Mutating a nanobody against a bacterial lyase

The starting design was a 124-residue nanobody resting against a few strands and loops of its target, a bacterial lyase (possibly a single domain of the enzyme). Every structure and binding outcome described here was computed, and none was measured.

Target sequence: MVDTDGRPWATLFGSNMIATVDPNTMILRQIETPNTDSRIRRIVVTSDGAVWYVDYQQGALGRYDPTTGDVSEWPAPSAAGSRPYGMAVDDRDRVWFVETGPSPNLFVGFDTVSETFVAQSAIPSGGGSVRHMVYHQATQSVWFGTDSNMLGRASLP

Starting nanobody: QVQLQESGGGLVQAGGSLRLSCTVSGRTSSFSTMGWFRQAAGKGREFVAAMWSNNGNTYHTDSVKGRFTISKDSAKNTMYLQMNSLKPEDTAVYYCAHLDFYTYNYAESRFKNWGQGTQVTVSS

The predicted pose of the binder on its target:
Amino acid sequence: MVDTDGRPWATLFGSNMIATVDPNTMILRQIETPNTDSRIRRIVVTSDGAVWYVDYQQGALGRYDPTTGDVSEWPAPSAAGSRPYGMAVDDRDRVWFVETGPSPNLFVGFDTVSETFVAQSAIPSGGGSVRHMVYHQATQSVWFGTDSNMLGRASLP
Amino acid sequence: QVQLQESGGGLVQAGGSLRLSCTVSGRTSSFSTMGWFRQAAGKGREFVAAMWSNNGNTYHTDSVKGRFTISKDSAKNTMYLQMNSLKPEDTAVYYCAHLDFYTYNYAESRFKNWGQGTQVTVSS
């Protein structure tokens, strides 16, 4: 994932860390999220440059502001059972993610301006988990694949 | 929905100690940030200290660091502010405040729920 300044952001798999590299100096910067038990799965970047992440282990949506160093974390709607994974951001700075713990998986929206959860709906995933998502602006939809070899689409409100 | 009640304010001599309590009732999020703010006469409300409900983070503003300690008793749903080595400039109305998520941003505008306040007066 690349931020608005062209910096790449990635998760460090199996950890509570996200990372970036300054493309001019090639110096790695690692950001530790607050809980050592966190396991970060996906990240997206909103237009204000904030880095949003999902914490699979703790069941949380997090925000890191690289300009201030601020971290905020909200419990996902399914709390500890959430296992959030697939994640996308739309052109209105709403963050969308899938809770893979529930059966069926839950598609969740968070409005980053109001800082409120704005949608929850079941996804008929066919027994699979949604681990990857992409926002498609022309259709105002999130497209996703499941680990059961299905392609799905969620139209955004 | 979340209700906060401060207690423990009063008059104390400089150098003295006082412990404030904030009792929390109503439905709370599993992720909470609790804070103490204060407002001296004629001034805006300023941040004093904060903690997260999981005990994973505490912070004290520089002017009180080493003198004030935020803590909690989860069994009693009560947050405390232990104030030692009190100074006349600590005189203020003290408010407890609550957020239903974790944050390092302790700006007054972030907090959604507030107590009514308790007066602390430190005489010289």

Residues are numbered sequentially along each chain, not by an antibody scheme. The nanobody's CDR3 ran alongside a target strand, with Y102 and Y104 pairing backbone to backbone with the target's E73 and V71. Around this pairing, F101 lay against the target's S72 and W74, T103 hydrogen bonded to its D70 and S72, and R110 formed a salt bridge with its E115. The backbones of Y104 and N105 also bonded to the target's D70. From CDR1, F31 covered the target's A60, E73, W74 and P75, while W52 in CDR2 joined Y104 against the target's P34.

Each step mutated the working design, meaning the best nanobody so far, and was compared with it.

Step 1. F101I/R110Y made the nanobody much less likely to bind, by the model. In CDR3, F101 had rested on the target's S72 and W74, and R110 had paired with its E115. The variant could not be placed with confidence. Tyrosine has no positive charge to offer a glutamate, so losing the salt bridge is a plausible cause, but the two mutations were not separated.

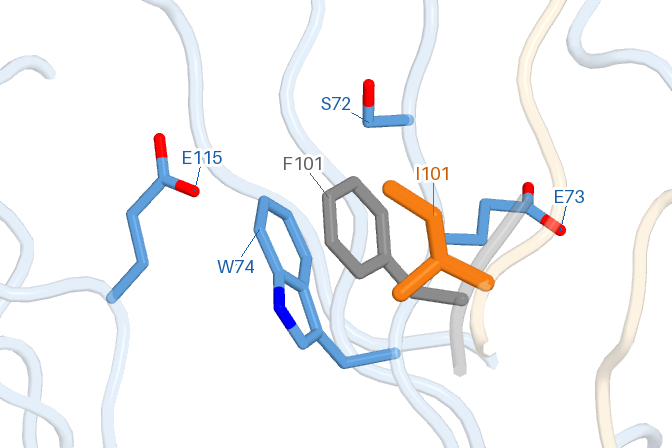
F101I beside the target's S72, E73, W74 and E115, with the old side chain in gray, the new one in orange and the target's residues in blue. Throughout, dashed lines are the polar contacts of just the one model drawn; the text follows the consensus of the predictions, so the two can differ.

Step 2. With F101T, the predicted chance of binding fell sharply, and no reliable pose emerged. Threonine is short and partly polar, so it probably offered too little hydrophobic surface to the large indole ring of the target's W74. The starting design stayed in place.

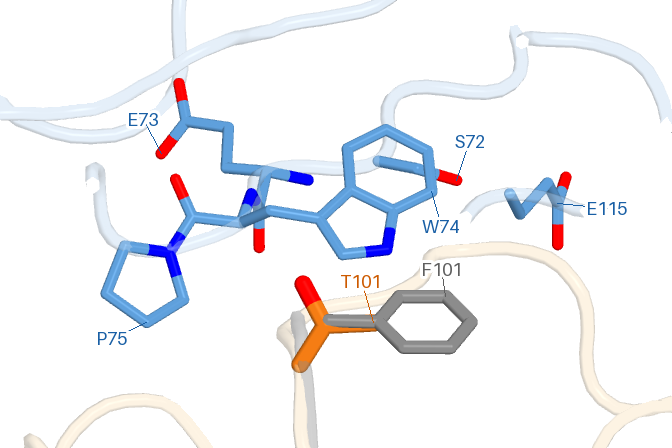
F101T laid onto the earlier design's pose, near the target's S72, W74 and E115.

Step 3. F101L/Y102T was also far less likely to bind in the model, which found no convincing placement for it. Leucine kept position 101 hydrophobic, while threonine removed the ring that Y102 had laid against the target's E73. Backbone pairing does not require a particular side chain, but that ring may have steadied it. Either mutation could have been responsible.

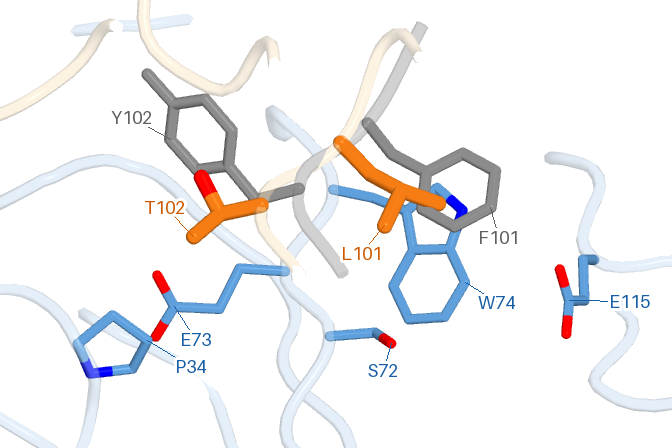
F101L/Y102T with the target's P34, S72, E73 and W74.

Step 4. The model rated F101S much less likely to bind and left its pose uncertain. Serine is even smaller than threonine and has almost no nonpolar surface. Together with step 2, this suggested that a small polar residue cannot supply the contact that the target's W74 needs.

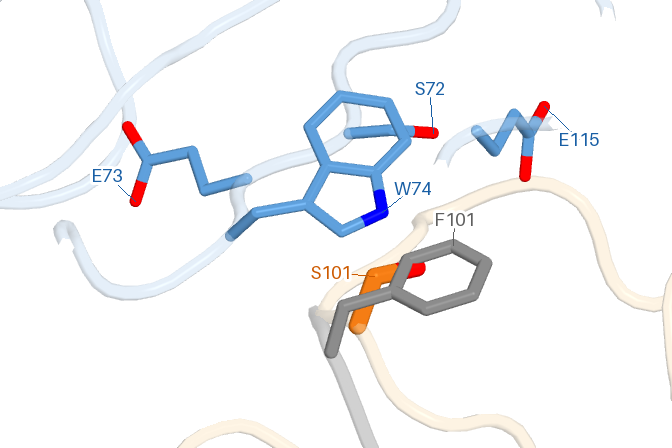
F101S next to the target's S72, E73 and W74.

Step 5. F31V/Y102I brought a large drop in the predicted likelihood of binding. Both mutations replaced a flat ring with a shorter, branched side chain: F31 in CDR1 had spanned the target's A60, E73, W74 and P75, and Y102 had leaned on its E73. No dependable pose remained. Staying hydrophobic was apparently not enough at one or both positions.

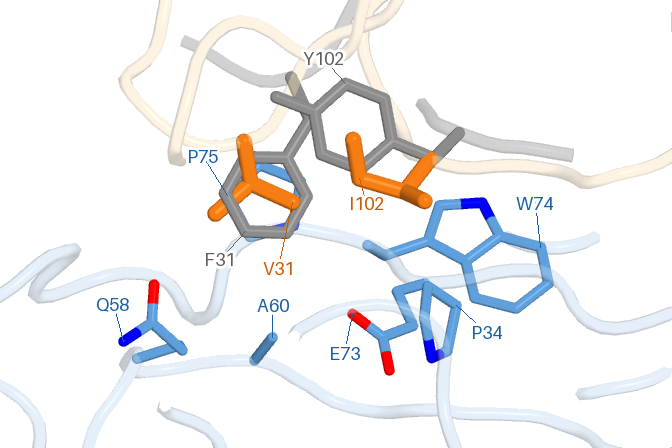
F31V/Y102I with the target's A60, E73, W74 and P75.

Step 6. G56Y made the nanobody more likely to bind, by the model. Glycine at this CDR2 position had no side chain and no lasting contact with the target. Tyrosine reached a target loop, settling against P34 and N35 and hydrogen bonding to N35. A ring tipped with a hydroxyl suits a proline flanked by polar residues, which probably explains the gain. This variant became the working design.

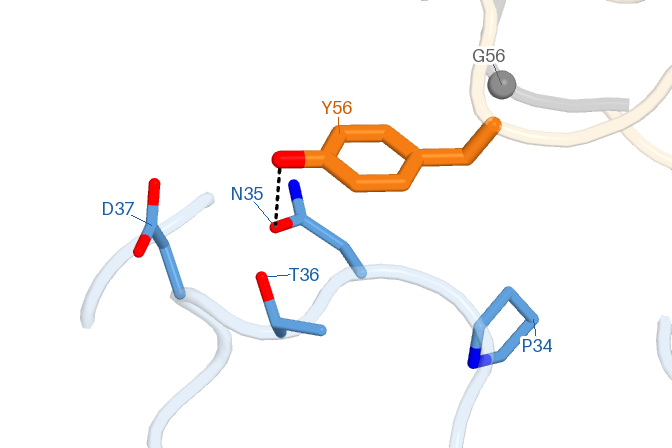
G56Y beside the target's loop of P34, N35, T36 and D37.

Step 7. After F31G, predicted binding became far less likely, and the model could not settle on a pose. In the working design, F31 touched the target's Q58 as well as A60, E73, W74 and P75. Glycine removed the whole side chain and may also have loosened CDR1. As a lone mutation, it pointed to F31 as an anchor.

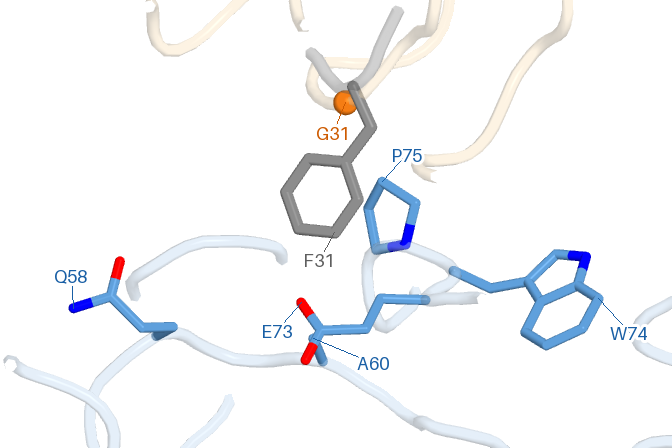
F31G at the target's Q58, A60, E73, W74 and P75.

Step 8. F31W/Y104F left the nanobody less likely to bind in the model. W31 covered most of the same target patch as phenylalanine but missed Q58. In CDR3, F104 kept the backbone pairing with the target's V71 and touched its P34, but gave up contact with its D70. The nanobody's Y56 also slipped off that proline. Even these conservative swaps seemed to disturb the fit, though neither could be blamed alone.

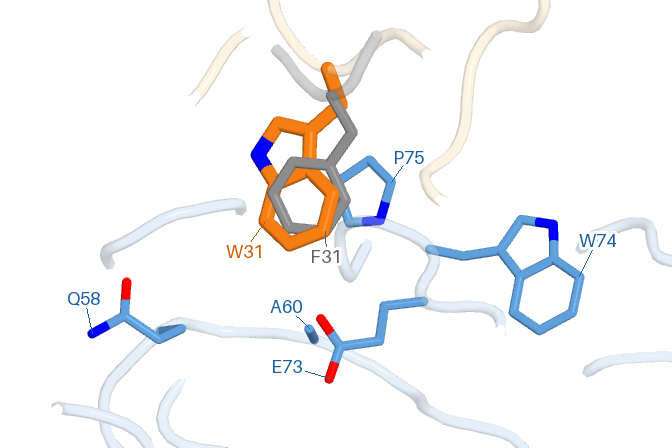
F31W against the target's A60, E73, W74 and P75, with Q58 also drawn.

Step 9. T103I sharply lowered the modelled likelihood of binding. This CDR3 threonine had both touched and hydrogen bonded to the target's S72, and the variant had no trustworthy pose. Isoleucine branches in the same way but is larger and lacks the hydroxyl, suggesting that this spot favors a small side chain that can hydrogen bond.

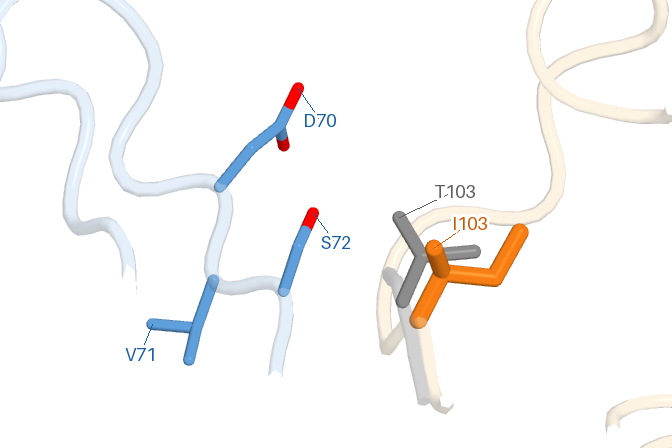
T103I along the target's D70, V71 and S72.

Step 10. By the model, Y56D was much less likely to bind. Aspartate made no stable contact where tyrosine had engaged the target's P34 and N35. Elsewhere, the nanobody's F31 lost the target's Q58, and Y104 shifted from the target's D70 toward its P34. Aspartate was probably too short for the loop, and its charge may have been unwelcome near the target's D37.

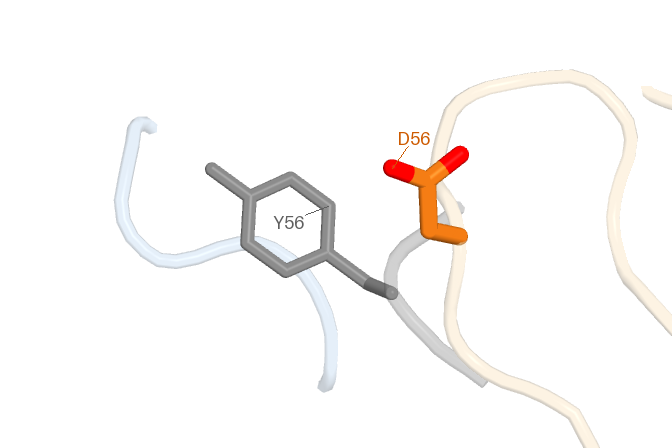
Y56D with the old binder laid onto the new pose and no target residue close enough to be drawn.

Step 11. For F101N/R110P, the model made binding far less likely and offered no credible pose. Asparagine put a polar group where F101 had met the target's W74. Proline removed the charge that paired with the target's E115 and would also constrain the CDR3 backbone. Either change might have been enough.

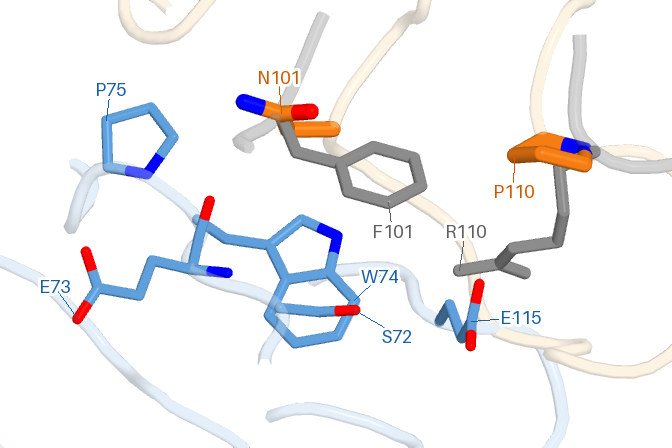
F101N/R110P laid onto the earlier design's pose, near the target's S72, W74 and E115.

Step 12. S30T/N54R cut the predicted chance of binding steeply. T30 in CDR1 only grazed the target's P75, as serine had. In CDR2, N54 had brushed the target's Q58, while R54 found no steady partner. The nanobody's F31 also lost Q58, and Y56 lost its contact with the target's P34 and its hydrogen bond to N35. These peripheral mutations may have unsettled more important neighbors.

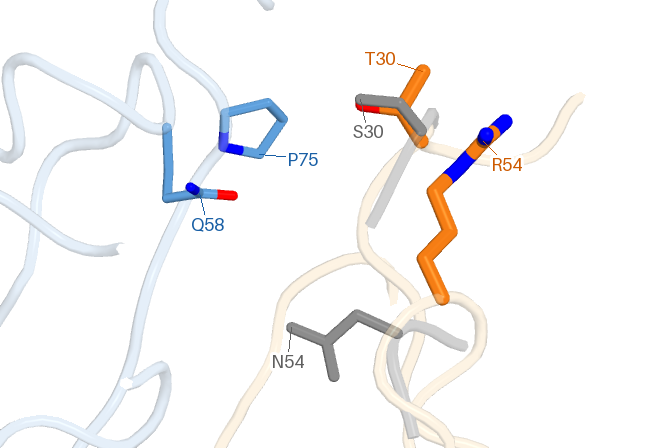
S30T/N54R with the target's Q58 and P75.

Step 13. F101I/Y104K made the nanobody much more likely to bind, by the model. I101 kept contact with the target's W74 but no longer touched its S72. K104 retained the backbone pairing and contact with the target's V71, while both it and the nanobody's N105 lost their backbone bonds to the target's D70. Y56 switched its hydrogen bond from the target's N35 to D37. These contacts do not explain so large a gain. Lysine might suit the acidic surface around the target's D70, but no salt bridge appeared, and neither mutation was tested alone. Both were carried into the working design, so isoleucine was acceptable at 101 in this setting, despite step 1.

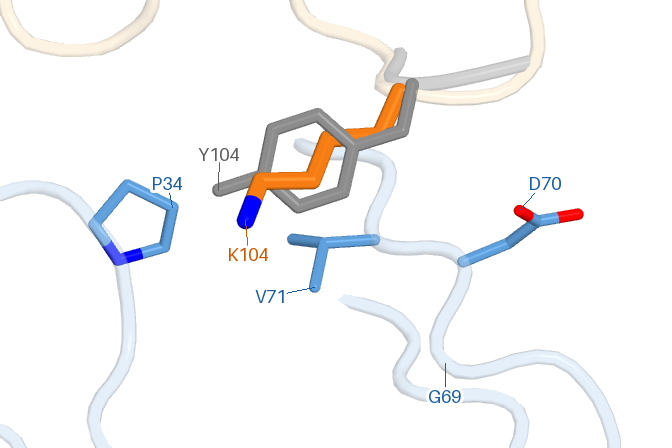
Y104K near the target's P34, G69, D70 and V71.

Step 14. The model judged S30E/Y102W far less likely to bind. E30 gave up serine's faint contact with the target's P75, while W102 met the target's E73 much as tyrosine had, backbone pairing included. The nanobody's K104 gained contact with the target's P34, but Y56 lost it. F31 also lost the target's Q58, as did N54, which hydrogen bonded to it in the working design. The added bulk or the added charge may have shifted the loops.

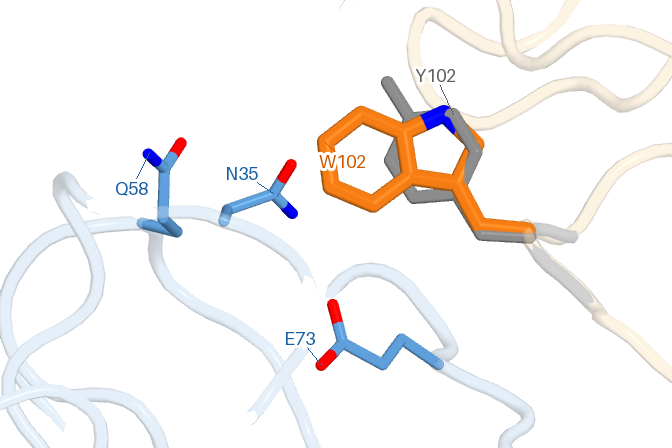
Y102W with the target's N35, Q58 and E73.

Step 15. With N54Y/Y102S, binding was predicted to be much less likely, and the pose was unresolved. Tyrosine replaced the compact amide that had hydrogen bonded to the target's Q58, and serine removed the ring lying on its E73. Every replacement of Y102 had fared poorly, but always alongside another mutation, so its own importance remained uncertain.

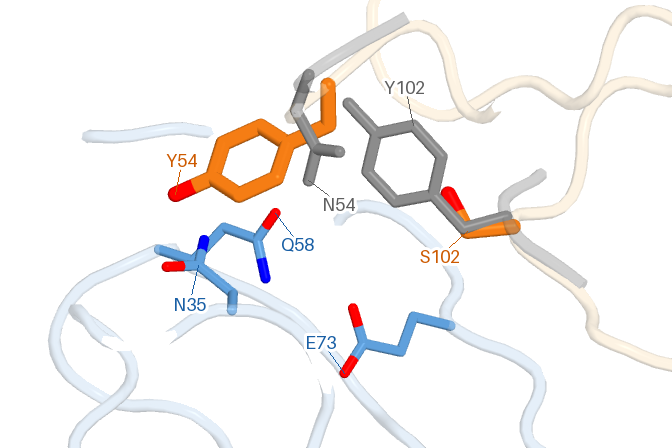
N54Y/Y102S laid onto the earlier design's pose, with the target's N35, Q58 and E73.

Step 16. Y56H/N105T was far less likely to bind, according to the model. In CDR3, T105 gained a hydrogen bond to the target's D70, which asparagine had only skimmed. H56, however, kept none of tyrosine's contacts with the target's P34, N35 and D37. The nanobody's W52 lost P34 as Y102 picked it up, and F31 and N54 both lost the target's Q58. Histidine may have been too short, echoing step 10, though it was not tested alone.

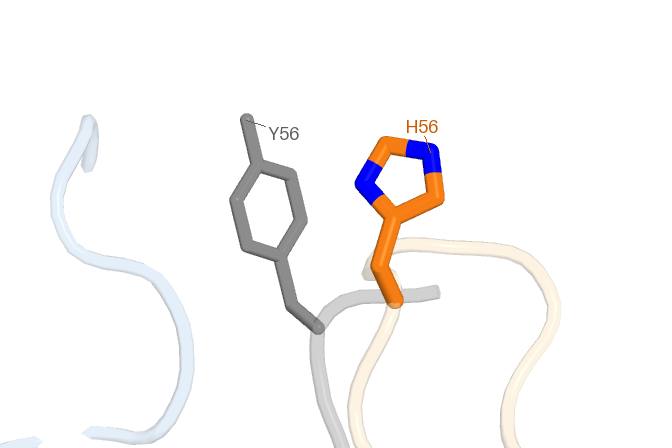
Y56H with the old binder laid onto the new pose, where no target residue is near enough to show.

Step 17. F31W/N105Q lowered the predicted likelihood of binding. The longer Q105 rested on the target's D70 and hydrogen bonded to its S72, but W31 again missed the target's Q58. The nanobody's N54 lost its bond to that glutamine, K104 stopped packing against the target's V71, and Y56 moved its hydrogen bond from the target's D37 to T36. The new contacts apparently did not make up for those lost.

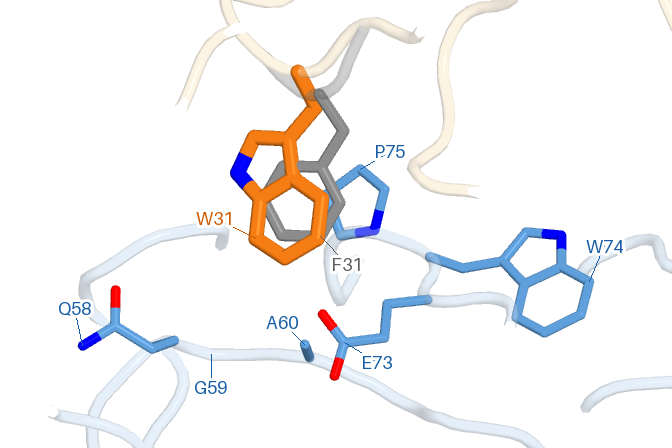
F31W among the target's Q58, A60, E73, W74 and P75.

Step 18. K104W made binding much less likely in the model. Tryptophan kept the backbone pairing with the target's V71 and touched more of the target than lysine had, adding P34 and D70. Meanwhile, the nanobody's Y56 lost P34, as it had in the variant carrying F104. The large ring may have crowded Y56 away from the proline, and the loss of positive charge may also have mattered.

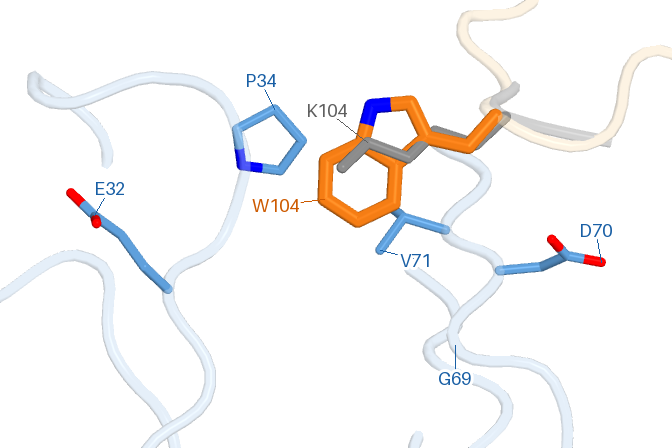
K104W with the target's E32, P34, D70 and V71.

The best design overall came from step 13 and carried G56Y/F101I/Y104K. By the model, it was far more likely to bind than the starting nanobody, and its interface was predicted with confidence.

Final nanobody: QVQLQESGGGLVQAGGSLRLSCTVSGRTSSFSTMGWFRQAAGKGREFVAAMWSNNYNTYHTDSVKGRFTISKDSAKNTMYLQMNSLKPEDTAVYYCAHLDIYTKNYAESRFKNWGQGTQVTVSS

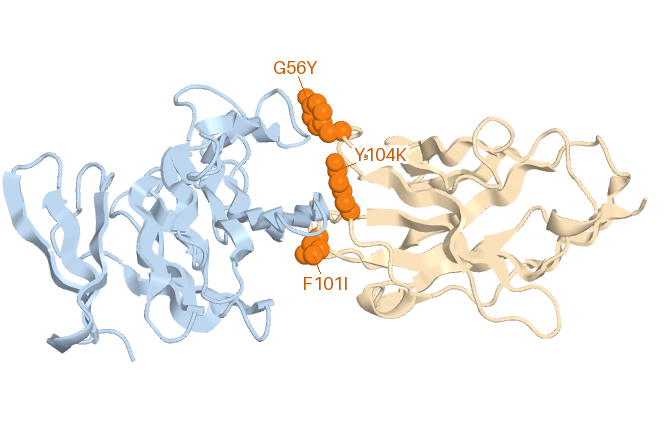
The whole final complex, with the target in pale blue, the nanobody in pale orange and the side chains that differ from the start as orange spheres.

For this target, the predictions favor a CDR3 that pairs backbone to backbone with the target's V71 and E73. Along that stretch, they favor a sizeable hydrophobic residue at 101 against the target's W74, and a threonine at 103 to hydrogen bond with its S72. Lysine at 104 did best, in combination with isoleucine at 101. Y102 on the target's E73 and R110 opposite its E115 look worth keeping, although neither was mutated alone.

From the other loops, the predictions favor phenylalanine at 31 across the target's Q58, A60 and E73 to P75, and tyrosine at 56 to rest on its P34 and N35 and hydrogen bond to that loop. W52 on the target's P34 and N54 bonding to its Q58 complete the modelled interface.

The changes to avoid are small polar residues at 101, stripping the side chain from 31, isoleucine at 103, aspartate at 56 and tryptophan at 104. Extra contact at one position did not guarantee a better prediction: the less favored variants that still had a pose repeatedly lost F31's contact with the target's Q58, Y56's contact with its P34, or both.